# Side-chain recognition between a nanobody and a thioesterase domain

The target was a thioesterase domain-containing protein from Alphaproteobacteria.

Target sequence: MTEKSAFTLLHPLRVRWAECDAQGIVFNVNYFLYFDVGMTEWLRALGFGGGAMLEFYTVHAEADYKGSARFDEMIHIGMRCARLGRTSMTLEAAIFRGDDVLTQGKLVYVHAEPKTQTKTPLPEDFVARVLEFEKTAPERG

Starting nanobody, numbered sequentially rather than by an antibody scheme: QVQLQESGGGLVQAGGSLRLSCAVSGITIRLYVMYWYRQAPGKQRELVAIILIFGLPFYADSAKGRFTISRDNTKNTVYLQMDNLKPEDTAVYYCNAKFEDDDYWGQGTQVTVSS

In silico complex, binder last:
């Protein structure tokens, strides 16, 4: 079970009508939009916003839907790094309403040169910042 | 000024392929979710494909397995590769960029698929 306290990054977001179906329920695809928001804010919190975001690409994403977010609710997007590899990393994501988890996600990102999309090592200063930032040390490898 | 300029449309026989491009100026697309929509005569505009900021794509059922969305943030351009085209794919195709309150649209490019 993913607990809210496991996340250093918790980004608040008010659900807007554009994200919802006619009944005011968030479309499942828009939880991946929320994960992108979380990834953006996670990178920014580490000091790797702006141009550095161009160096990361999603290669795998999955979500387990446990409950539904509704129009105008306040949710929190949790993102944490669970694994650091040489050219890739795995982030765990969660969408909370209060302390209740609505959606859990697992996302794998690769670090790559933007023009060629050739995989490159995660920068050492980036890895160091992640290890300092996260409450639970990511697995290595 | 923000401008989204679609290109690559035209007339093609059923079973053929086209590659649409959406060249963007006035903003950098790196923080934008990019969309392709289409509108056939007498029909409502419908979503075709989405590509998220970090490259994760999603497709409408009518496009799955035949169409591929991609983005090149260094060229500020989004693409839609359309394979195995059907007459039902005939429509004006629109590029759309969204981030927070920004919602920018292109003027569209016509795709016509003849049998």

All structures and outcomes here were computed, with no assay behind them.

## 1. Position 101

The first round changed the binder's aspartate 101 to serine. This CDR3 aspartate formed a salt bridge with target Arg16.

The variant showed essentially unchanged predicted binding. Ser101 made no lasting contact, while binder Leu31 picked up target Met53. The salt bridge appeared dispensable here, and the starting design remained the current lead.

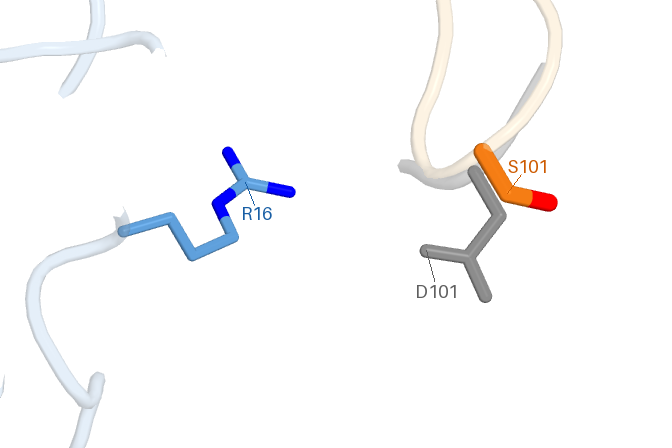
Aspartate 101 to serine beside target Arg16, with the old side chain gray, the new one orange and target residues blue. Each close-up shows one of several predicted models, with close polar atoms joined by dashes; a bond that most other predictions lack is treated as absent in the text.

## 2. Positions 54 and 56

In CDR2, phenylalanine 54 went to arginine and leucine 56 to tyrosine. Phe54 lay against the target's Asp36, Met39, Leu43, Met53, Phe56 and Tyr109, pairing backbones with Thr58. Leu56 touched target Phe32, Thr58 and Ala61.

With both edits, predicted affinity rose, and the variant became the current lead. Arg54 kept the backbone pairing and much of the packing, adding a salt bridge to target Asp36 and a hydrogen bond to Thr40. Tyr56 lay along target residues 58 to 61. Arginine's greasy stem and charged tip plausibly suited this mixed pocket, though neither edit could be credited alone.

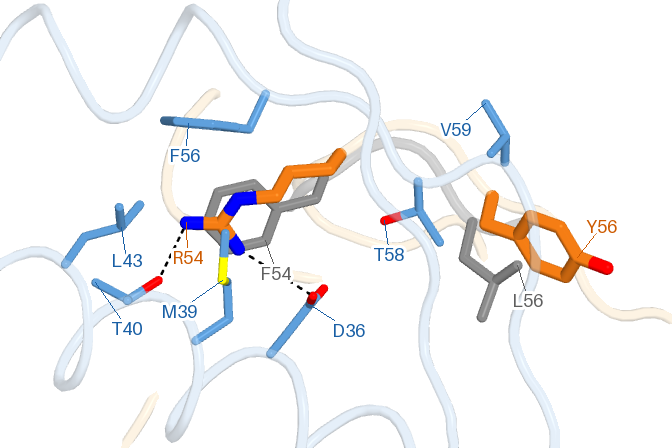
Phenylalanine 54 to arginine and leucine 56 to tyrosine, near target Asp36, Met39, Thr40 and Thr58.

## 3. Positions 30, 99 and 101

This round changed arginine 30 to isoleucine, phenylalanine 99 to leucine and aspartate 101 to serine. In CDR1, Arg30 touched target Leu54. In CDR3, Phe99 covered target Val37 and Thr40, and Asp101 paired with target Arg16.

So edited, the binder was predicted to bind far less readily, and the edits were dropped. Ile30 kept its partner, but Leu99 and Ser101 only grazed target Arg16. Since Ser101 had been tolerated earlier, losing the ring at 99 was a plausible cause.

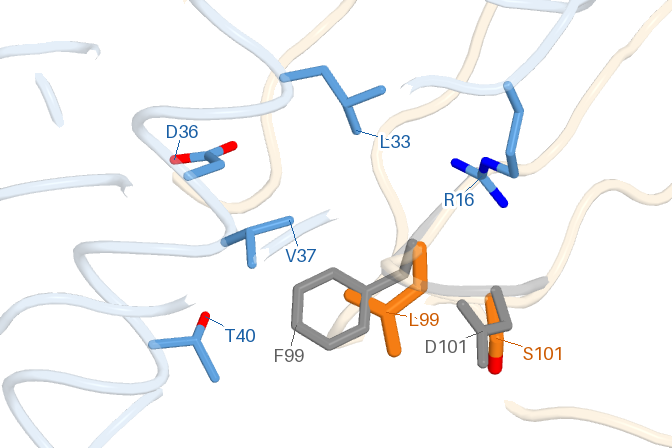
Phenylalanine 99 to leucine and aspartate 101 to serine, near target Arg16, Val37 and Thr40.

## 4. Positions 98, 100 and 101

Lysine 98 went to phenylalanine, glutamate 100 to tryptophan and aspartate 101 to glutamate. Lys98 touched target Ala18 and Leu33, Glu100 hydrogen-bonded to target His11 and sat near the like-charged Glu41, and Asp101 held target Arg16.

Bearing these substitutions, the binder was expected to bind far less strongly and was set aside. No reliable pose emerged. Two bulky rings may have overloaded a polar loop.

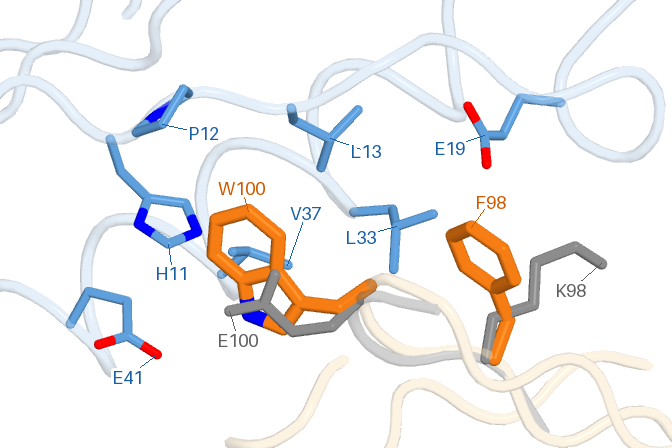
Glutamate 100 to tryptophan and lysine 98 to phenylalanine, overlaid on the earlier pose near target His11, Leu33 and Glu41.

## 5. Position 28

Threonine 28 was changed to aspartate. This CDR1 threonine had no persistent contact with the target.

Incorporating the edit boosted predicted affinity, giving a new current lead. Asp28 made no persistent contact either, so the contacts left the gain unexplained.

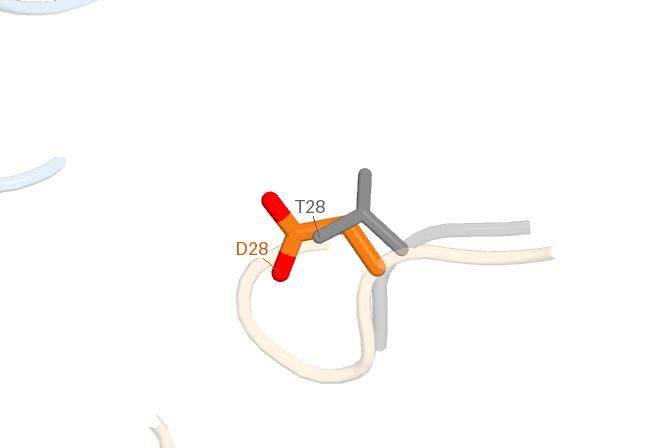
Threonine 28 to aspartate, with no target residue near enough to draw.

## 6. Positions 33 and 99

Valine 33 went to phenylalanine and phenylalanine 99 to tyrosine. Val33, in CDR1, rested on target Leu33 and Asp36, and Phe99 on target Val37 and Thr40.

The variant showed reduced predicted binding and was not kept. Phe33 additionally reached target Val37, and Tyr99 hydrogen-bonded to target Glu41. However, the pose shifted, separating binder Tyr35 from target Asn30 and binder Ile50 from target Val29, which may have offset the additions.

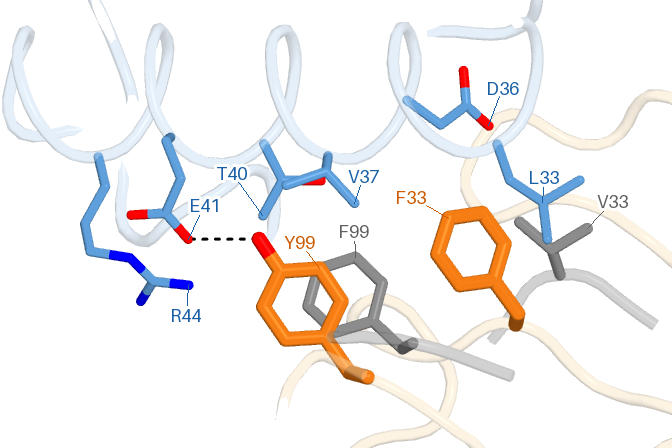
Phenylalanine 99 to tyrosine and valine 33 to phenylalanine, near target Leu33, Val37 and Glu41.

## 7. Positions 30, 35 and 56

The edits were arginine 30 to glutamate, tyrosine 35 to histidine and tyrosine 56 to threonine. The old residues respectively touched target Leu54, hydrogen-bonded to target Asn30 and lined target residues 58 to 61.

With these edits, predicted affinity fell sharply, and the current lead stood. The binder could not be placed with confidence, and the charge reversal could not be separated from the loss of the tyrosines.

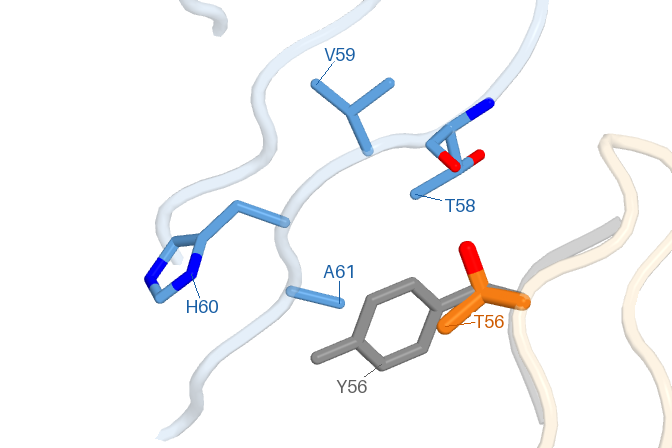
Tyrosine 56 to threonine, overlaid on the earlier pose beside target Thr58, Val59, His60 and Ala61.

## 8. Positions 54 and 56

This round returned arginine 54 to phenylalanine and tyrosine 56 to leucine. Arg54 engaged target Asp36 and Thr40, while Tyr56 followed the target strand from Thr58.

Thus reverted, the binder was predicted to bind less readily, so the current lead was retained. The original packing largely returned, but the salt bridge vanished and, as the pose moved, binder Val33 left the target helix. This agreed with round 2, again without separating the edits.

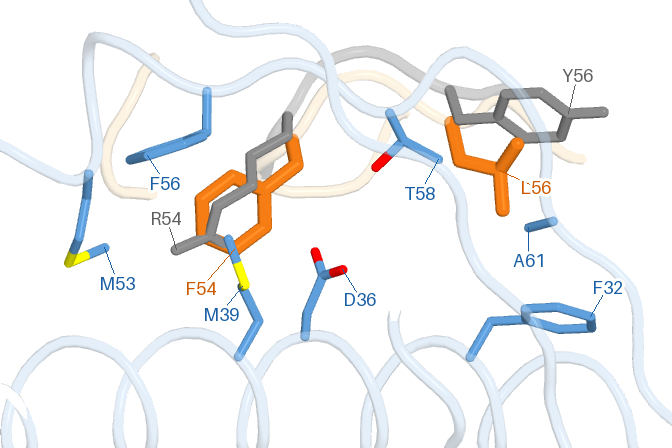
Arginine 54 to phenylalanine and tyrosine 56 to leucine, near target Phe32, Asp36, Met39 and Thr58.

## 9. Position 33

Valine 33 to phenylalanine was tried alone. The valine sat against target Leu33 and Asp36.

Bearing this substitution, the binder was predicted to bind far less strongly and was discarded. No dependable pose was found, suggesting that the ring fitted poorly with the rest of this design unchanged.

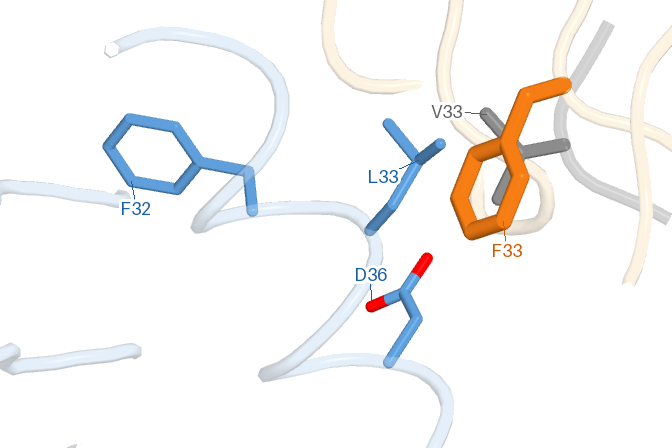
Valine 33 to phenylalanine beside target Phe32, Leu33 and Asp36.

## 10. Position 52

Leucine 52 was changed to tyrosine. This CDR2 leucine leaned on target Phe32.

Incorporating the edit greatly reduced predicted affinity, and Leu52 stayed. The complex had no convincing arrangement, perhaps because a rigid, hydroxyl-bearing ring could not match the leucine's shape.

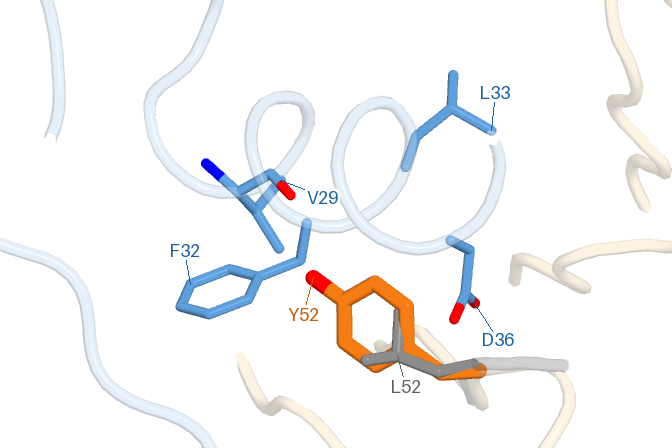
Leucine 52 to tyrosine, overlaid on the earlier pose near target Val29, Phe32, Leu33 and Asp36.

## 11. Positions 33 and 98

Valine 33 went to histidine and lysine 98 to leucine. Both old residues touched target Leu33, with Val33 also meeting Asp36 and Lys98 meeting Ala18.

The variant showed much weaker predicted binding and was dropped. Its pose was uncertain. Changing both residues around target Leu33 may have spoiled the fit there.

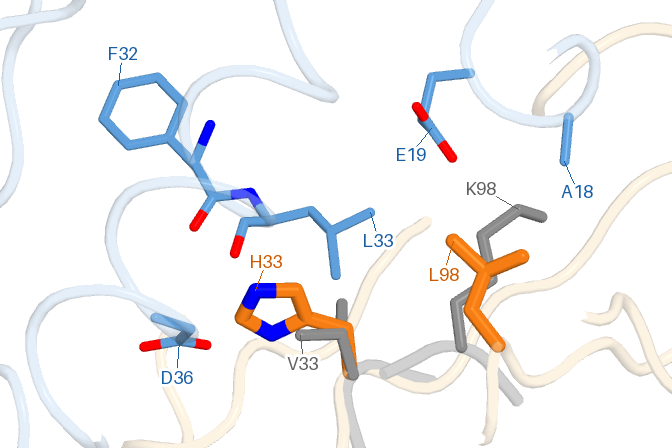
Valine 33 to histidine and lysine 98 to leucine, overlaid on the earlier pose near target Ala18, Leu33 and Asp36.

## 12. Positions 52 and 56

The edits were leucine 52 to isoleucine and tyrosine 56 to lysine. Leu52 contacted target Phe32, and Tyr56 target residues 58 to 61.

With this pair, predicted affinity fell steeply, leaving the current lead in place. No trustworthy pose resulted. Either isoleucine's different branching or a charge along the strand could have been responsible.

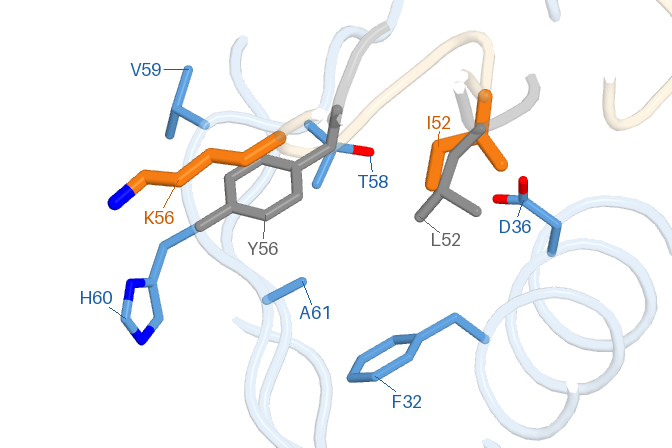
Tyrosine 56 to lysine and leucine 52 to isoleucine, overlaid on the earlier pose near target Phe32, Thr58 and His60.

## 13. Positions 33, 54 and 56

Valine 33 went to isoleucine, arginine 54 to phenylalanine and tyrosine 56 to glutamate. Val33 and Arg54 both met target Asp36, and Tyr56 lay on the strand beyond Thr58.

So modified, the binder was expected to bind far less readily and was not carried forward. It could not be positioned reliably. Removing arginine and adding glutamate made CDR2 more negative, possibly a poor match for target Asp36.

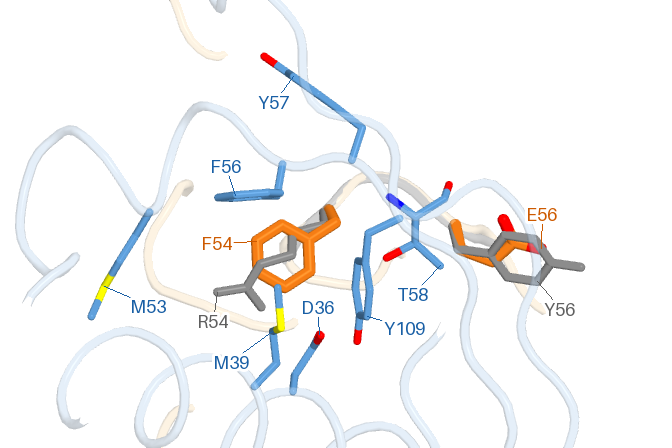
Arginine 54 to phenylalanine and tyrosine 56 to glutamate, overlaid on the earlier pose near target Asp36, Met39 and Thr58.

## 14. Positions 98, 99 and 103

This round changed lysine 98 to arginine, phenylalanine 99 to tyrosine and aspartate 103 to asparagine. Lys98 touched target Ala18 and Leu33, Phe99 covered target Val37 and Thr40, and Asp103 brushed target Ala18.

Bearing these substitutions, the binder was predicted to bind less strongly and was passed over. Tyr99 reached target Glu41, but Arg98 only skimmed Ala18 and Asn103 lost steady contact. The pose also moved, so even conservative edits seemed to disturb the fit.

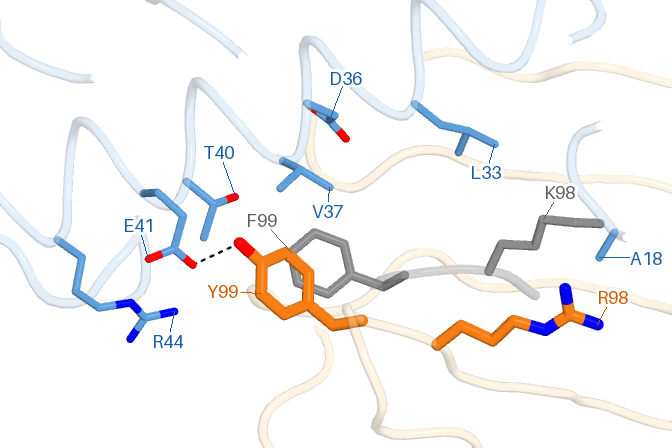
Phenylalanine 99 to tyrosine and lysine 98 to arginine, near target Ala18, Val37 and Glu41.

## 15. Position 99

Phenylalanine 99 to tyrosine was tried alone. The phenylalanine lay over target Val37 and Thr40.

Incorporating the hydroxyl reduced predicted affinity, and Phe99 stayed. Tyr99 kept the packing and hydrogen-bonded to target Glu41, but the binder shifted, its Val33 losing target Asp36 and its Tyr35 losing target Asn30. In this setting, the new bond apparently did not repay the movement.

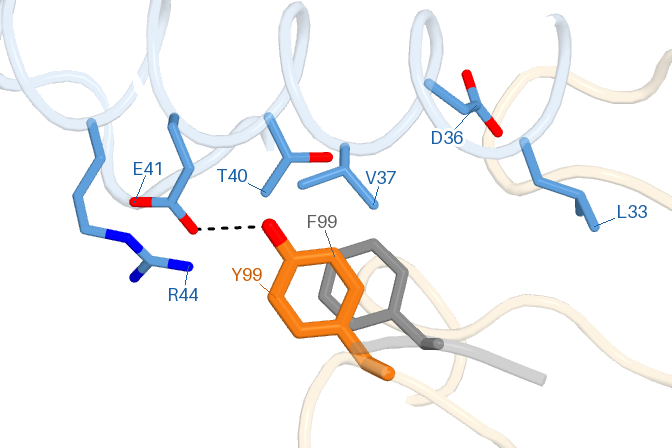
Phenylalanine 99 to tyrosine beside target Val37, Thr40 and Glu41.

## 16. Position 56

Tyrosine 56 was changed to leucine. The tyrosine spanned target Thr58, Val59, His60 and Ala61.

The variant showed greatly reduced predicted binding and was dropped. Leu56 touched target Phe32, Thr58 and Ala61, while a shift pulled binder Val33 off the helix. Alongside Arg54 and Val33, the larger ring seemed necessary to hold the pose.

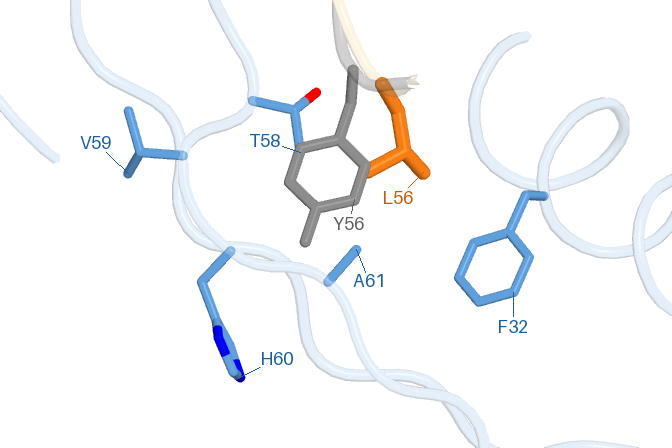
Tyrosine 56 to leucine beside target Phe32, Thr58, His60 and Ala61.

## 17. Position 57

Proline 57 went to alanine. This CDR2 proline made no stable target contact.

With the edit, predicted affinity fell, and Pro57 was retained. Ala57 made no stable contact either, so contacts offered no explanation. Proline's rigid backbone may have helped shape the loop.

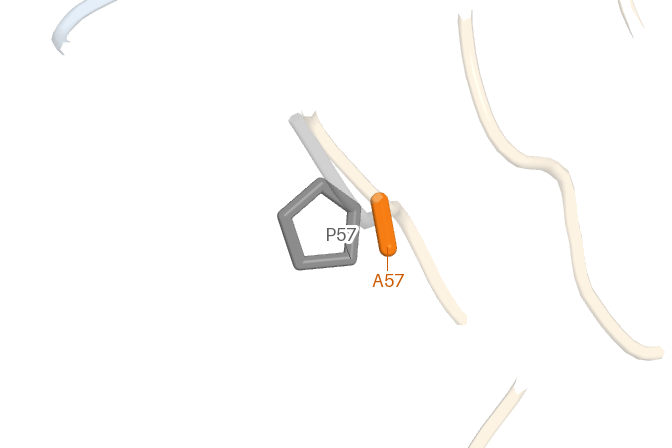
Proline 57 to alanine, with no target residue near enough to draw.

## 18. Positions 33, 56 and 99

This round combined valine 33 to phenylalanine, tyrosine 56 to leucine and phenylalanine 99 to tyrosine. Val33 touched target Leu33 and Asp36, Tyr56 target residues 58 to 61, and Phe99 target Val37 and Thr40.

So edited, the binder was predicted to bind more readily and became the current lead. Phe33 extended to target Val37, Tyr99 bonded to target Glu41, and Leu56 kept only target Thr58. In the shifted pose, binder Leu31 met target Gly50 and binder Leu52 met target Leu33.

Each edit had lowered predicted binding alone, and only Leu56 distinguished this variant from that of round 6. The smaller side chain may have let the binder settle into the position that Phe33 and Tyr99 required.

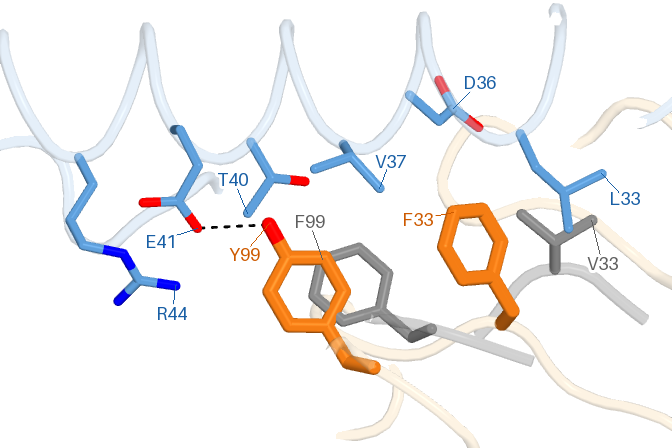
Phenylalanine 99 to tyrosine and valine 33 to phenylalanine, near target Leu33, Asp36, Val37 and Glu41.

## What the predictions favored

The round 18 design was the best overall, with a confidently modelled interface and far stronger predicted binding than the start. It differed by Asp28, Phe33, Arg54 and Tyr99, position 56 having returned to leucine.

Final sequence: QVQLQESGGGLVQAGGSLRLSCAVSGIDIRLYFMYWYRQAPGKQRELVAIILIRGLPFYADSAKGRFTISRDNTKNTVYLQMDNLKPEDTAVYYCNAKYEDDDYWGQGTQVTVSS

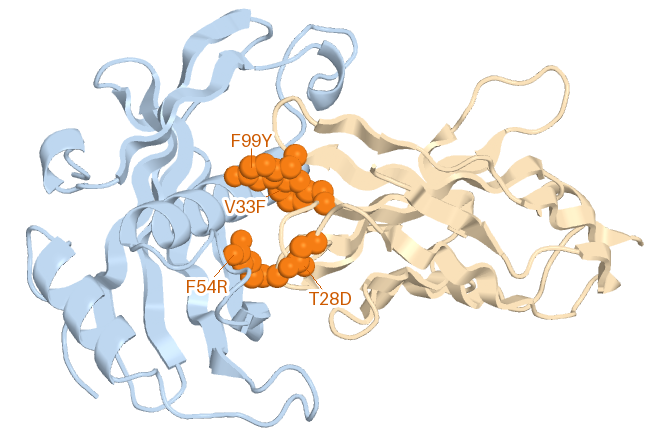
The final complex, with the target pale blue, the binder pale orange and side chains differing from the start as orange spheres.

The predictions favored a binder covering the target helix around Phe32 to Glu41 and pairing backbones with Thr58. At binder position 54, they favored arginine, long enough to pack against target Met39, Phe56 and Tyr109 and polar enough to bond with Asp36 and Thr40. Binder Leu52 and Phe58 supplied hydrophobic cover for target Phe32, and an aromatic ring at 99 covered target Val37 and Thr40. Binder Glu100 and Asp101 met target His11 and Arg16, although the salt bridge was dispensable in the starting design. Binder Asp28 and Pro57 were preferred without steady contact.

The predictions disfavored tyrosine at binder position 52, as well as combinations that replaced Lys98 or put a charge at 56. Above all, they favored choosing binder positions 33, 56 and 99 together: valine, tyrosine and phenylalanine suited one pose, while phenylalanine, leucine and tyrosine suited a better one. Every partial exchange tried between those sets weakened predicted binding.